# Designing a minibinder against a Streptomyces DUF2190 domain-containing protein

Target sequence: MCTTGAVRPCGSDYAENFDTAEGAEPGTVLVIGENGLFAPCSDEYDTSATGVVSGAGGLNPGNVLEGETKGPHHVTVALAGQVYVKADAAYGAISVGDLLTTSPHDGFAMRVADRPRAVGAIIGKALSSLAGGTGLVRMLVANS

Starting binder: SSSSSSSRDNFKKAKKKLRKIIKRFQKRLKELRQGAGSEDDRDEIRQLQSVLRRLRRIYRKLERASARRSS

Predicted starting complex, target first:
């Protein structure tokens, strides 16, 4: 649960910049592409998943570690803390507490229905819900 | 000609970046654990440990992806 004002502000997270093959909007779920650049996910339970582009819903990282990029395209990837992720409930309604993984919808997360299949592909845990369609879901990045 | 070479360079660059950050965070953790009487650093230690776990995971995924290219 995120607490405000008393101990830590919401959205305190760690992030790092990585090179991509093309621009990706905040909230996009990323995988390692075959060319060595980060790219939007395109398959369910993708074990090459790396994280989510920071900045969706105005929730920015509190700490960007190196900050430097050398390529023409780069994204800030959340490494810890909370982030809004683009999610698609067509693969199952998302409830608070659900684990999230890559989906067949390019750049979108879906809920994990089969935890053994998600080993190595979990990107976080839902902190908000999505009953249908697509939308932003608040997610805790630092989960197992 | 250069596209295969470019991919190899991308993997090397990403792995090198991660090694630098991991080394820096390992050093910071060592400093925090060696600090006298600092229990307030407990939350920072937990956060850095979490970040290190994720960075190491990404590094392993990069190594696996680059190895698949060579076969």
């Amino acid at each position: 649960m995120c607490t405000t004002g008393a101990v830590r502000p919401c959205g305190s997270d760690y992030a790092e910049n990585f090179d991509t093959a093309e621009g990706a909007e905040p909230g996009t779920v990323l995988v390692i592409g075959e060319n060595g650049l980060f790219a939007p996910c395109s398959d369910e339970y993708d074990t090459s998943a790396t994280g989510v582009v920071s900045g969706a819903g105005g929730l920015n990282p509190g700490n960007v570690l190196e900050g430097e990029t050398k390529g023409p395209h780069h994204v800030t990837v959340a490494l810890a803390g909370q982030v809004y992720v683009k999610a698609d409930a067509a693969y199952g309604a998302i409830s608070v507490g659900d684990l999230l993984t890559t989906s067949p919808h390019d750049g979108f997360a879906m809920r994990v229905a089969d935890r053994p299949r998600a080993v190595g592909a979990i990107i976080g845990k839902a902190l908000s819900s999505l009953a249908g369609g697509t939308g932003l879901v608040r997610m805790l990045v630092a989960n197992s | 000609s250069s596209s295969s070479s470019s991919s190899r360079d991308n993997f090397k660059k990403a792995k090198k970046k991660l090694r630098k950050i991991i080394k820096r965070f390992q050093k910071r953790l060592k400093e925090l654990r060696q600090g006298a009487g600092s229990e307030d650093d407990r939350d920072e230690i937990r956060q850095l440990q979490s970040v290190l776990r994720r960075l190491r995971r990404i590094y392993r995924k990069l190594e696996r992806a680059s190895a698949r290219r060579s076969s």

All structures and outcomes here are computed predictions, untested by experiment.

## The surfaces around target Phe18 and Ser48

Problem: How does the starting binder respond to Leu55Tyr + Lys61Thr in helix 2?

Solution: Predicted binding is weaker, so the start stays. Tyr55 adds target Leu65 to its Leu79 contact, but Thr61 loses lysine's hydrogen bonds to the backbone of target Thr47, Ala49 and Gly120. Binder Arg54 also loses a backbone bond. Either change could be responsible.

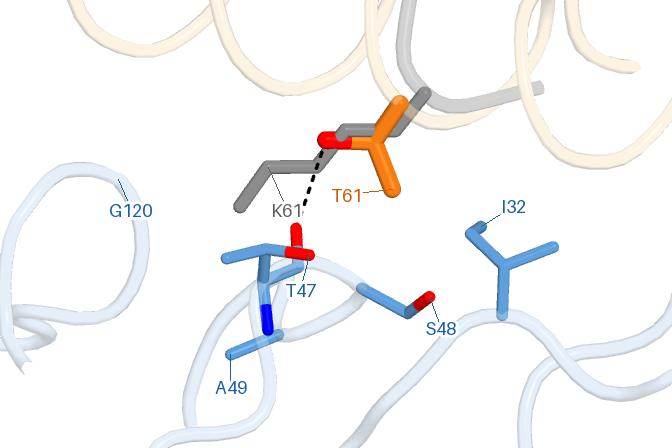
Lys61Thr near target Thr47, Ala49 and Gly120, with the old side chain gray, the new orange and target residues blue. These views use one predicted model apiece and draw its polar contacts as dashes; the description keeps to bonds found in a majority of the models.

Problem: What does Leu18Lys + Phe25Glu do in helix 1?

Solution: It underperforms in silico and is dropped. Lys18 forms a salt bridge with target Glu16, but Glu25 gives up the ring's contact with target Tyr14 and only grazes Leu65. Charges probably suit this largely hydrophobic patch poorly.

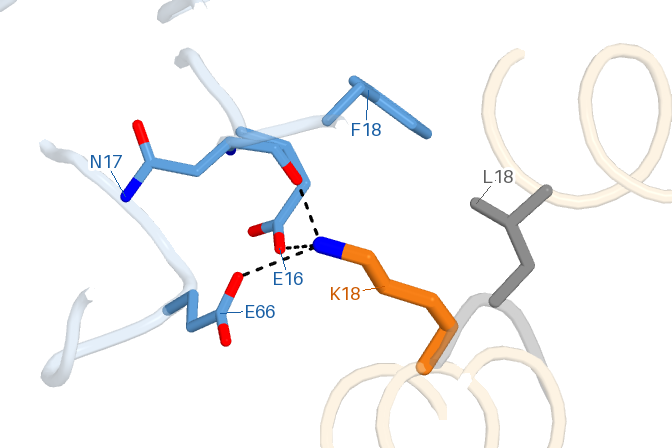
Leu18Lys beside target Glu16 and Phe18.

Problem: What about Phe25Trp + Lys61Met?

Solution: Predicted binding is about level, and the start remains. Trp25 keeps target Tyr14 and Leu65 and hydrogen-bonds to Glu16. Met61 trades lysine's backbone bonds for nonpolar contact with target Ile32, Ser48 and Ala49. Gains and losses may cancel.

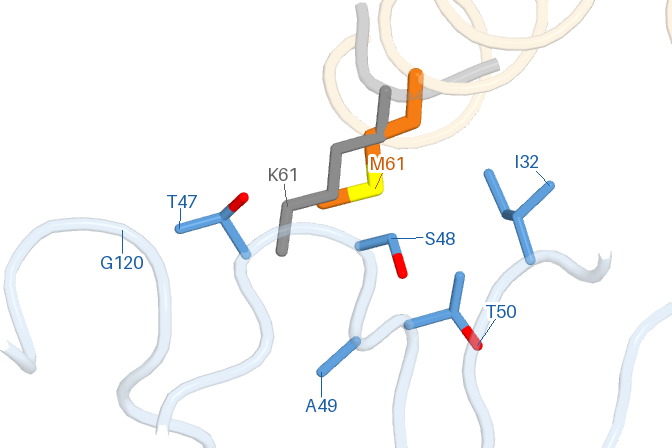
Lys61Met among target Ile32, Ser48 and Ala49.

Problem: How do the rings of Leu18Tyr + Leu62Phe fare?

Solution: Predicted binding is weaker, and both are discarded. Tyr18 still meets target Phe18, and Phe62 reaches target Phe38 as well as Ile32. However, binder Ile21 and Arg24 lose contacts with target Glu66 and Leu65, suggesting that the added bulk shifts helix 1.

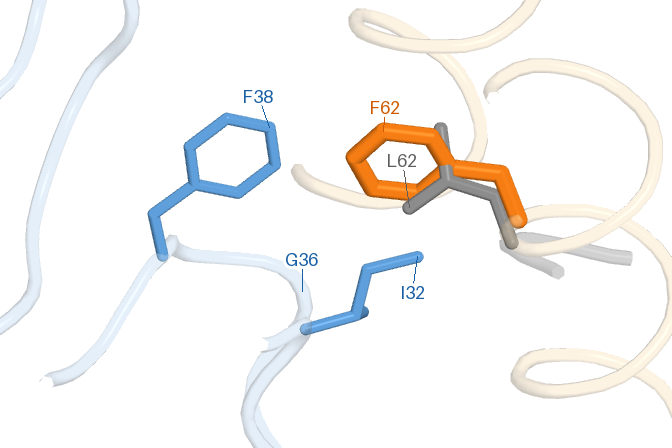
Leu62Phe beside target Ile32 and Phe38.

## The strands at target Glu16 and Leu79

Problem: What follows from Phe25Tyr + Arg54Asn?

Solution: The pair outperforms the start in silico and becomes the best design so far. Tyr25 preserves the ring's contacts while hydrogen-bonding to target Glu16. Asn54 exchanges arginine's bond to the target Thr50 backbone for bonds to the Leu79 backbone and Asn143. Binder Glu44 also gains a bond to target Tyr14. Better polar pairing may explain the gain, though neither change is tested alone.

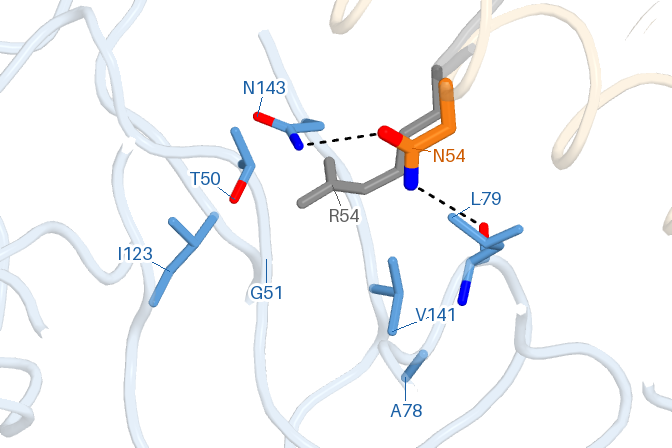
Arg54Asn near target Thr50, Leu79 and Asn143.

Problem: With those in place, what does Ile21Leu + Val51Ala do?

Solution: Predicted binding is stronger, making this the best design so far. Leu21 adds target Phe18 to its Glu16 and Glu66 contacts, while the smaller Ala51 still touches target Tyr14 and Leu79. Binder Gln47 newly reaches target Ser12 and the Gly81 backbone. Perhaps helix 2 sits closer; both new residues also favor helices more than their β-branched predecessors.

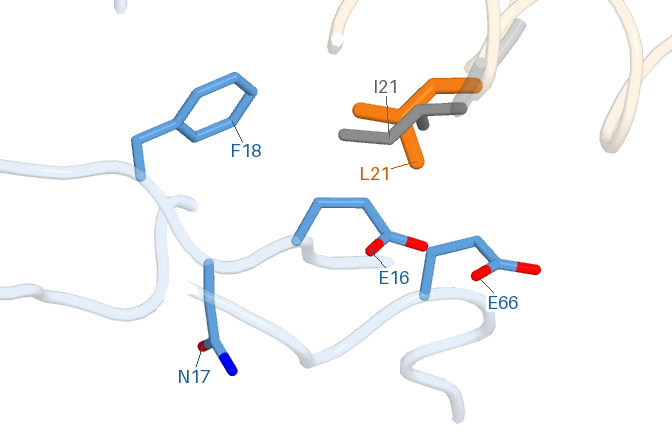
Ile21Leu beside target Glu16, Phe18 and Glu66.

Problem: Building on that design, does Ser50Gln + Asn54Ser matter?

Solution: Predicted binding hardly moves, so neither is kept. Gln50 rests against target Ala80, which serine only brushed. Ser54 preserves asparagine's bonds to target Leu79 and Asn143, so a smaller polar group seems sufficient.

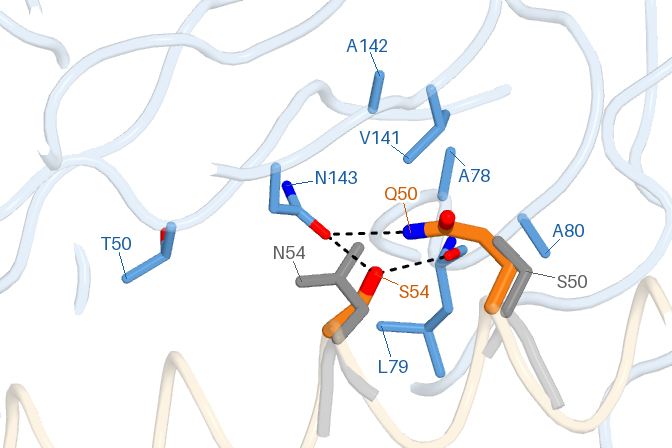
Asn54Ser + Ser50Gln near target Leu79, Ala80 and Asn143.

Problem: And Gly35Met + Ser50Gln?

Solution: This ties in silico and is set aside. Position 35 makes no lasting target contact either way. Gln50 meets target Ala80 and bonds to the Val141 backbone, but binder Arg57 loses contacts with target Asn143 and Ser144, possibly offsetting that.

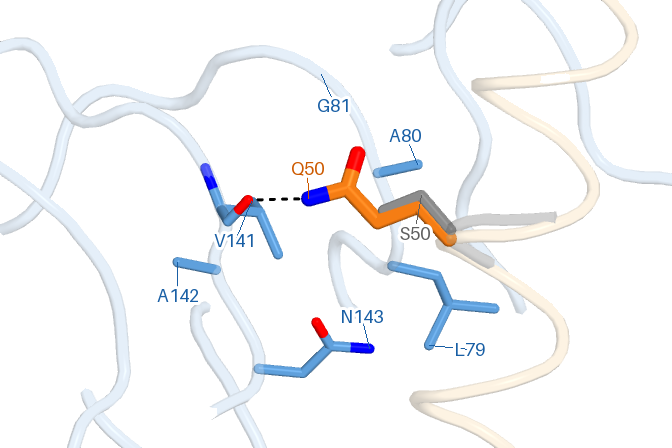
Ser50Gln beside target Ala80 and Val141.

## Contacts along both helices

Problem: What happens with Leu18Phe + Arg69Gln?

Solution: The best design so far stands, with predicted binding essentially unchanged. The binder's new ring touches target Phe38 as well as Phe18, and Gln69 retains arginine's bond to the target Glu34 backbone. Position 18 can evidently hold a ring.

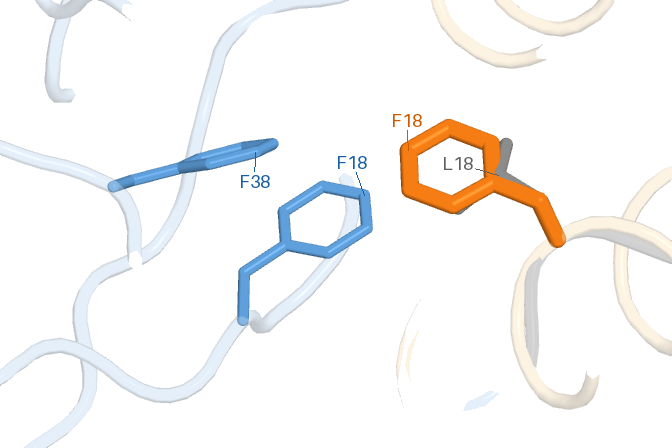
Leu18Phe against target Phe18 and Phe38.

Problem: How does helix 1 take Lys13Arg + Arg28His?

Solution: It performs comparably in silico and is not adopted. Arg13 reaches target Lys70, where lysine had no regular partner, and His28 adds target Tyr14 to its Leu65 contact. These extra contacts bring no evident benefit.

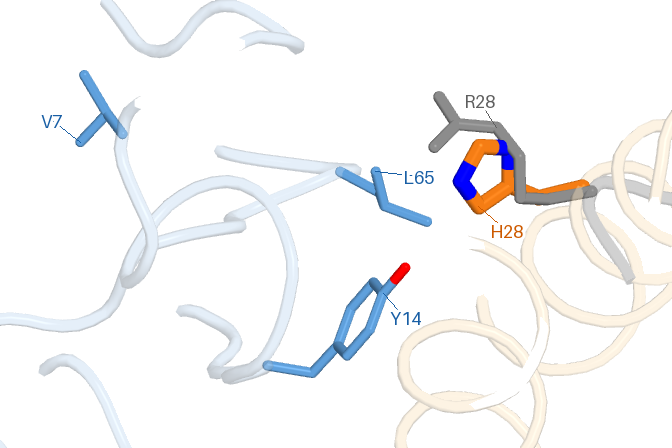
Arg28His near target Tyr14 and Leu65.

Problem: What is the effect of Gln47Asn + Arg57Ile?

Solution: Predicted binding stays similar, and neither carries forward. The shorter Asn47 keeps target Tyr14 but loses Ser12 and the Gly81 bond. Ile57 lies against target Asn143 and Ser144 without arginine's backbone bonds. Those bonds appear dispensable.

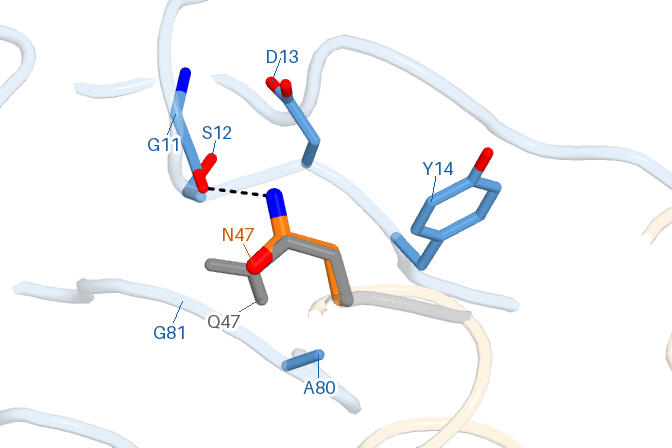
Gln47Asn near target Ser12, Tyr14 and Gly81.

Problem: Where does Arg24Lys + Asn54His land?

Solution: It draws level in silico, leaving the best design so far in place. Lys24 maintains the salt bridge to target Glu66 and bonds to the Leu65 backbone, though binder Lys20 loses its own bridge. His54 keeps asparagine's bonds and adds one to the target Thr50 backbone. Both changes largely preserve the existing chemistry.

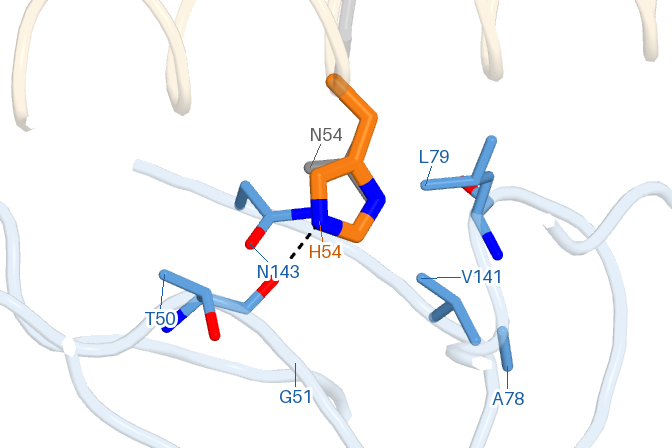
Asn54His among target Thr50, Leu79 and Asn143.

## Target Tyr14 and the interface rim

Problem: What comes of Asp41Pro + Gln47Ser?

Solution: Predicted binding is much the same, so the pair is left behind. Position 41 stays clear of the target. Ser47 still touches target Ser12 and Tyr14, bonding to the backbone of Ser12 instead of Gly81, apparently a fair exchange.

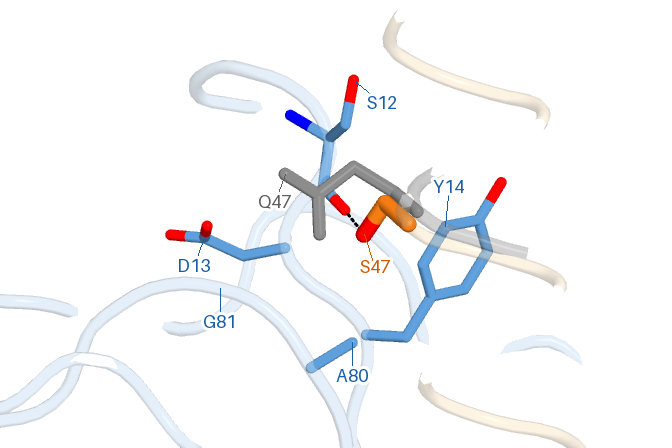
Gln47Ser beside target Ser12, Tyr14 and Gly81.

Problem: How about Glu44Asp + Leu48Asp?

Solution: The design underperforms in silico and is rejected. Asp44 leaves target Tyr14 for a salt bridge with Arg8, while Asp48 replaces leucine's nonpolar contact with a hydrogen bond to Tyr14. Uncovering that ring and placing a charge beside it probably costs more than the new bonds repay.

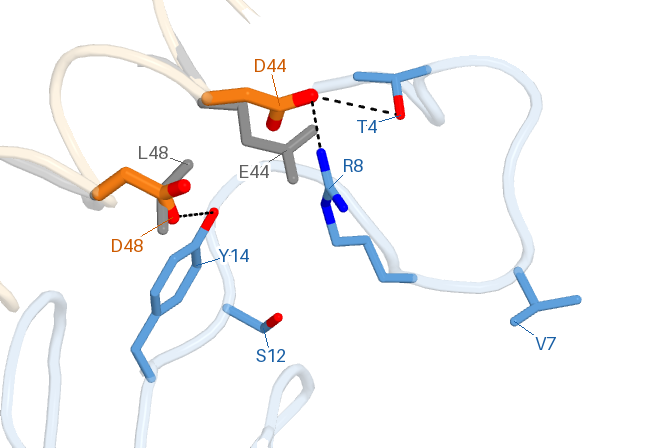
Glu44Asp + Leu48Asp near target Arg8 and Tyr14.

Problem: Near the binder's ends, what does Ser7Ala + Arg69Val do?

Solution: There is no clear shift in predicted binding, and neither is retained. Ala7 touches target Asn35 as serine did. Val69 loses the bond to the target Glu34 backbone and scarcely reaches it, suggesting that this edge contributes little.

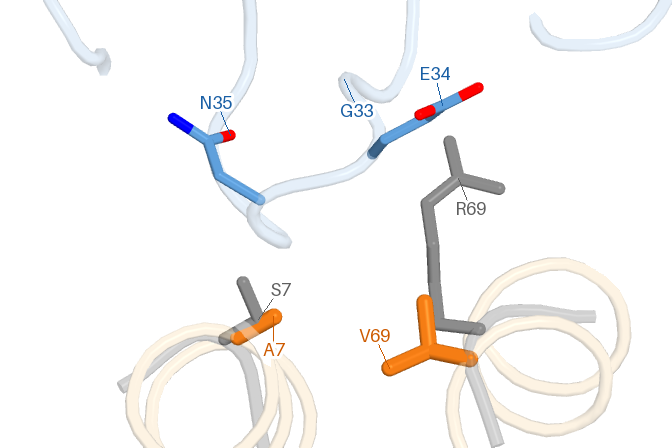
Ser7Ala + Arg69Val near target Glu34 and Asn35.

Problem: How does Glu44Asn + Arg57Tyr compare?

Solution: It matches the best design so far in silico without replacing it. Asn44 preserves the hydrogen bond to target Tyr14. Tyr57, like isoleucine earlier, contacts target Asn143 and Ser144 without arginine's bonds. Neither charge seems essential.

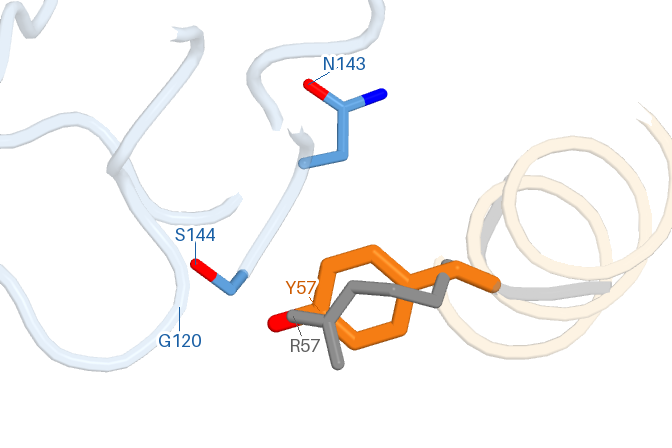
Arg57Tyr beside target Asn143 and Ser144.

Problem: What results from Ser38Val + Leu55Met?

Solution: Predicted binding holds steady, and the changes are not kept. Loop position 38 has no persistent target partner before or after. Met55 covers target Leu79 as leucine did, a plausible nonpolar substitute, although binder Ala51 slips off target Tyr14.

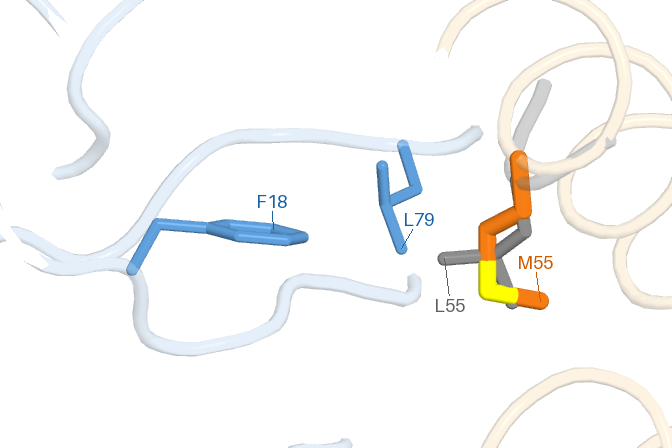
Leu55Met near target Phe18 and Leu79.

Problem: What does Glu44Asn + Ser50Asn yield?

Solution: The result in silico is a draw, so the best design so far stays. Asn44 again bonds to target Tyr14, and Asn50, like serine, only skims target Leu79 and Ala80. Binder Asp43 gains a bond to target Ser12, while Arg57 and Lys61 each lose contact elsewhere, with little apparent net effect.

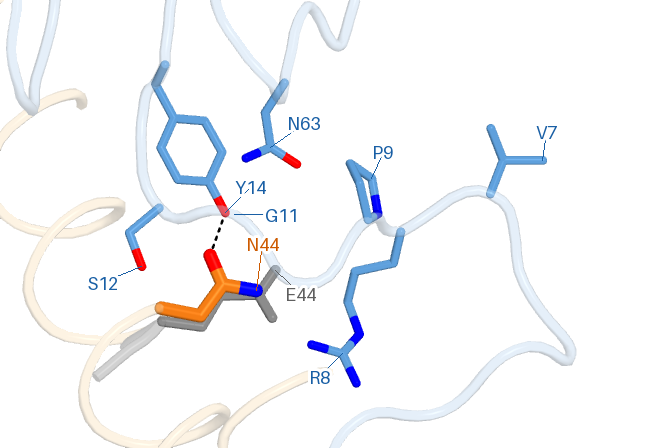
Glu44Asn near target Ser12 and Tyr14.

## What the target wants

The best design overall carries Ile21Leu + Phe25Tyr + Val51Ala + Arg54Asn. It far outperforms the start in silico, and its interface is predicted with confidence.

Final binder: SSSSSSSRDNFKKAKKKLRKLIKRYQKRLKELRQGAGSEDDRDEIRQLQSALRNLRRIYRKLERASARRSS

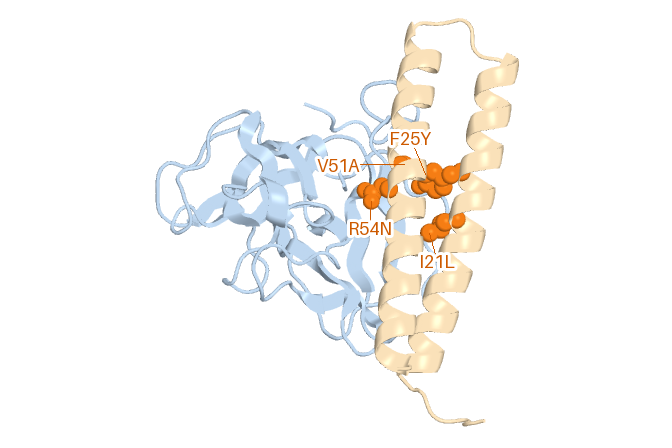
The whole final complex, with the target pale blue, the binder pale orange and side chains that differ from the start as orange spheres.

The predictions favor a nonpolar center: binder Leu18 and Leu21 against target Phe18, Leu48 against Tyr14, a small Ala51 between Tyr14 and Leu79, and leucine or methionine at 55 over Leu79. At binder position 25 they favor a ring that covers target Tyr14 and Leu65 while donating a hydrogen bond to Glu16.

Around that center, they favor a compact polar residue at binder position 54, where asparagine, serine and histidine all bond to target Asn143 and the Leu79 backbone. Position 44 suits a hydrogen-bond partner for target Tyr14, and position 24 a positive charge facing target Glu66. Binder positions 7, 47, 50, 57 and 69 appear permissive.

The predictions disfavor designs that put charges at binder positions 18 and 25 or at 44 and 48 as paired aspartates, as well as Leu55Tyr + Lys61Thr and Leu18Tyr + Leu62Phe. Because every change comes with a partner, these preferences remain inferences, and an added contact alone does not promise stronger predicted binding.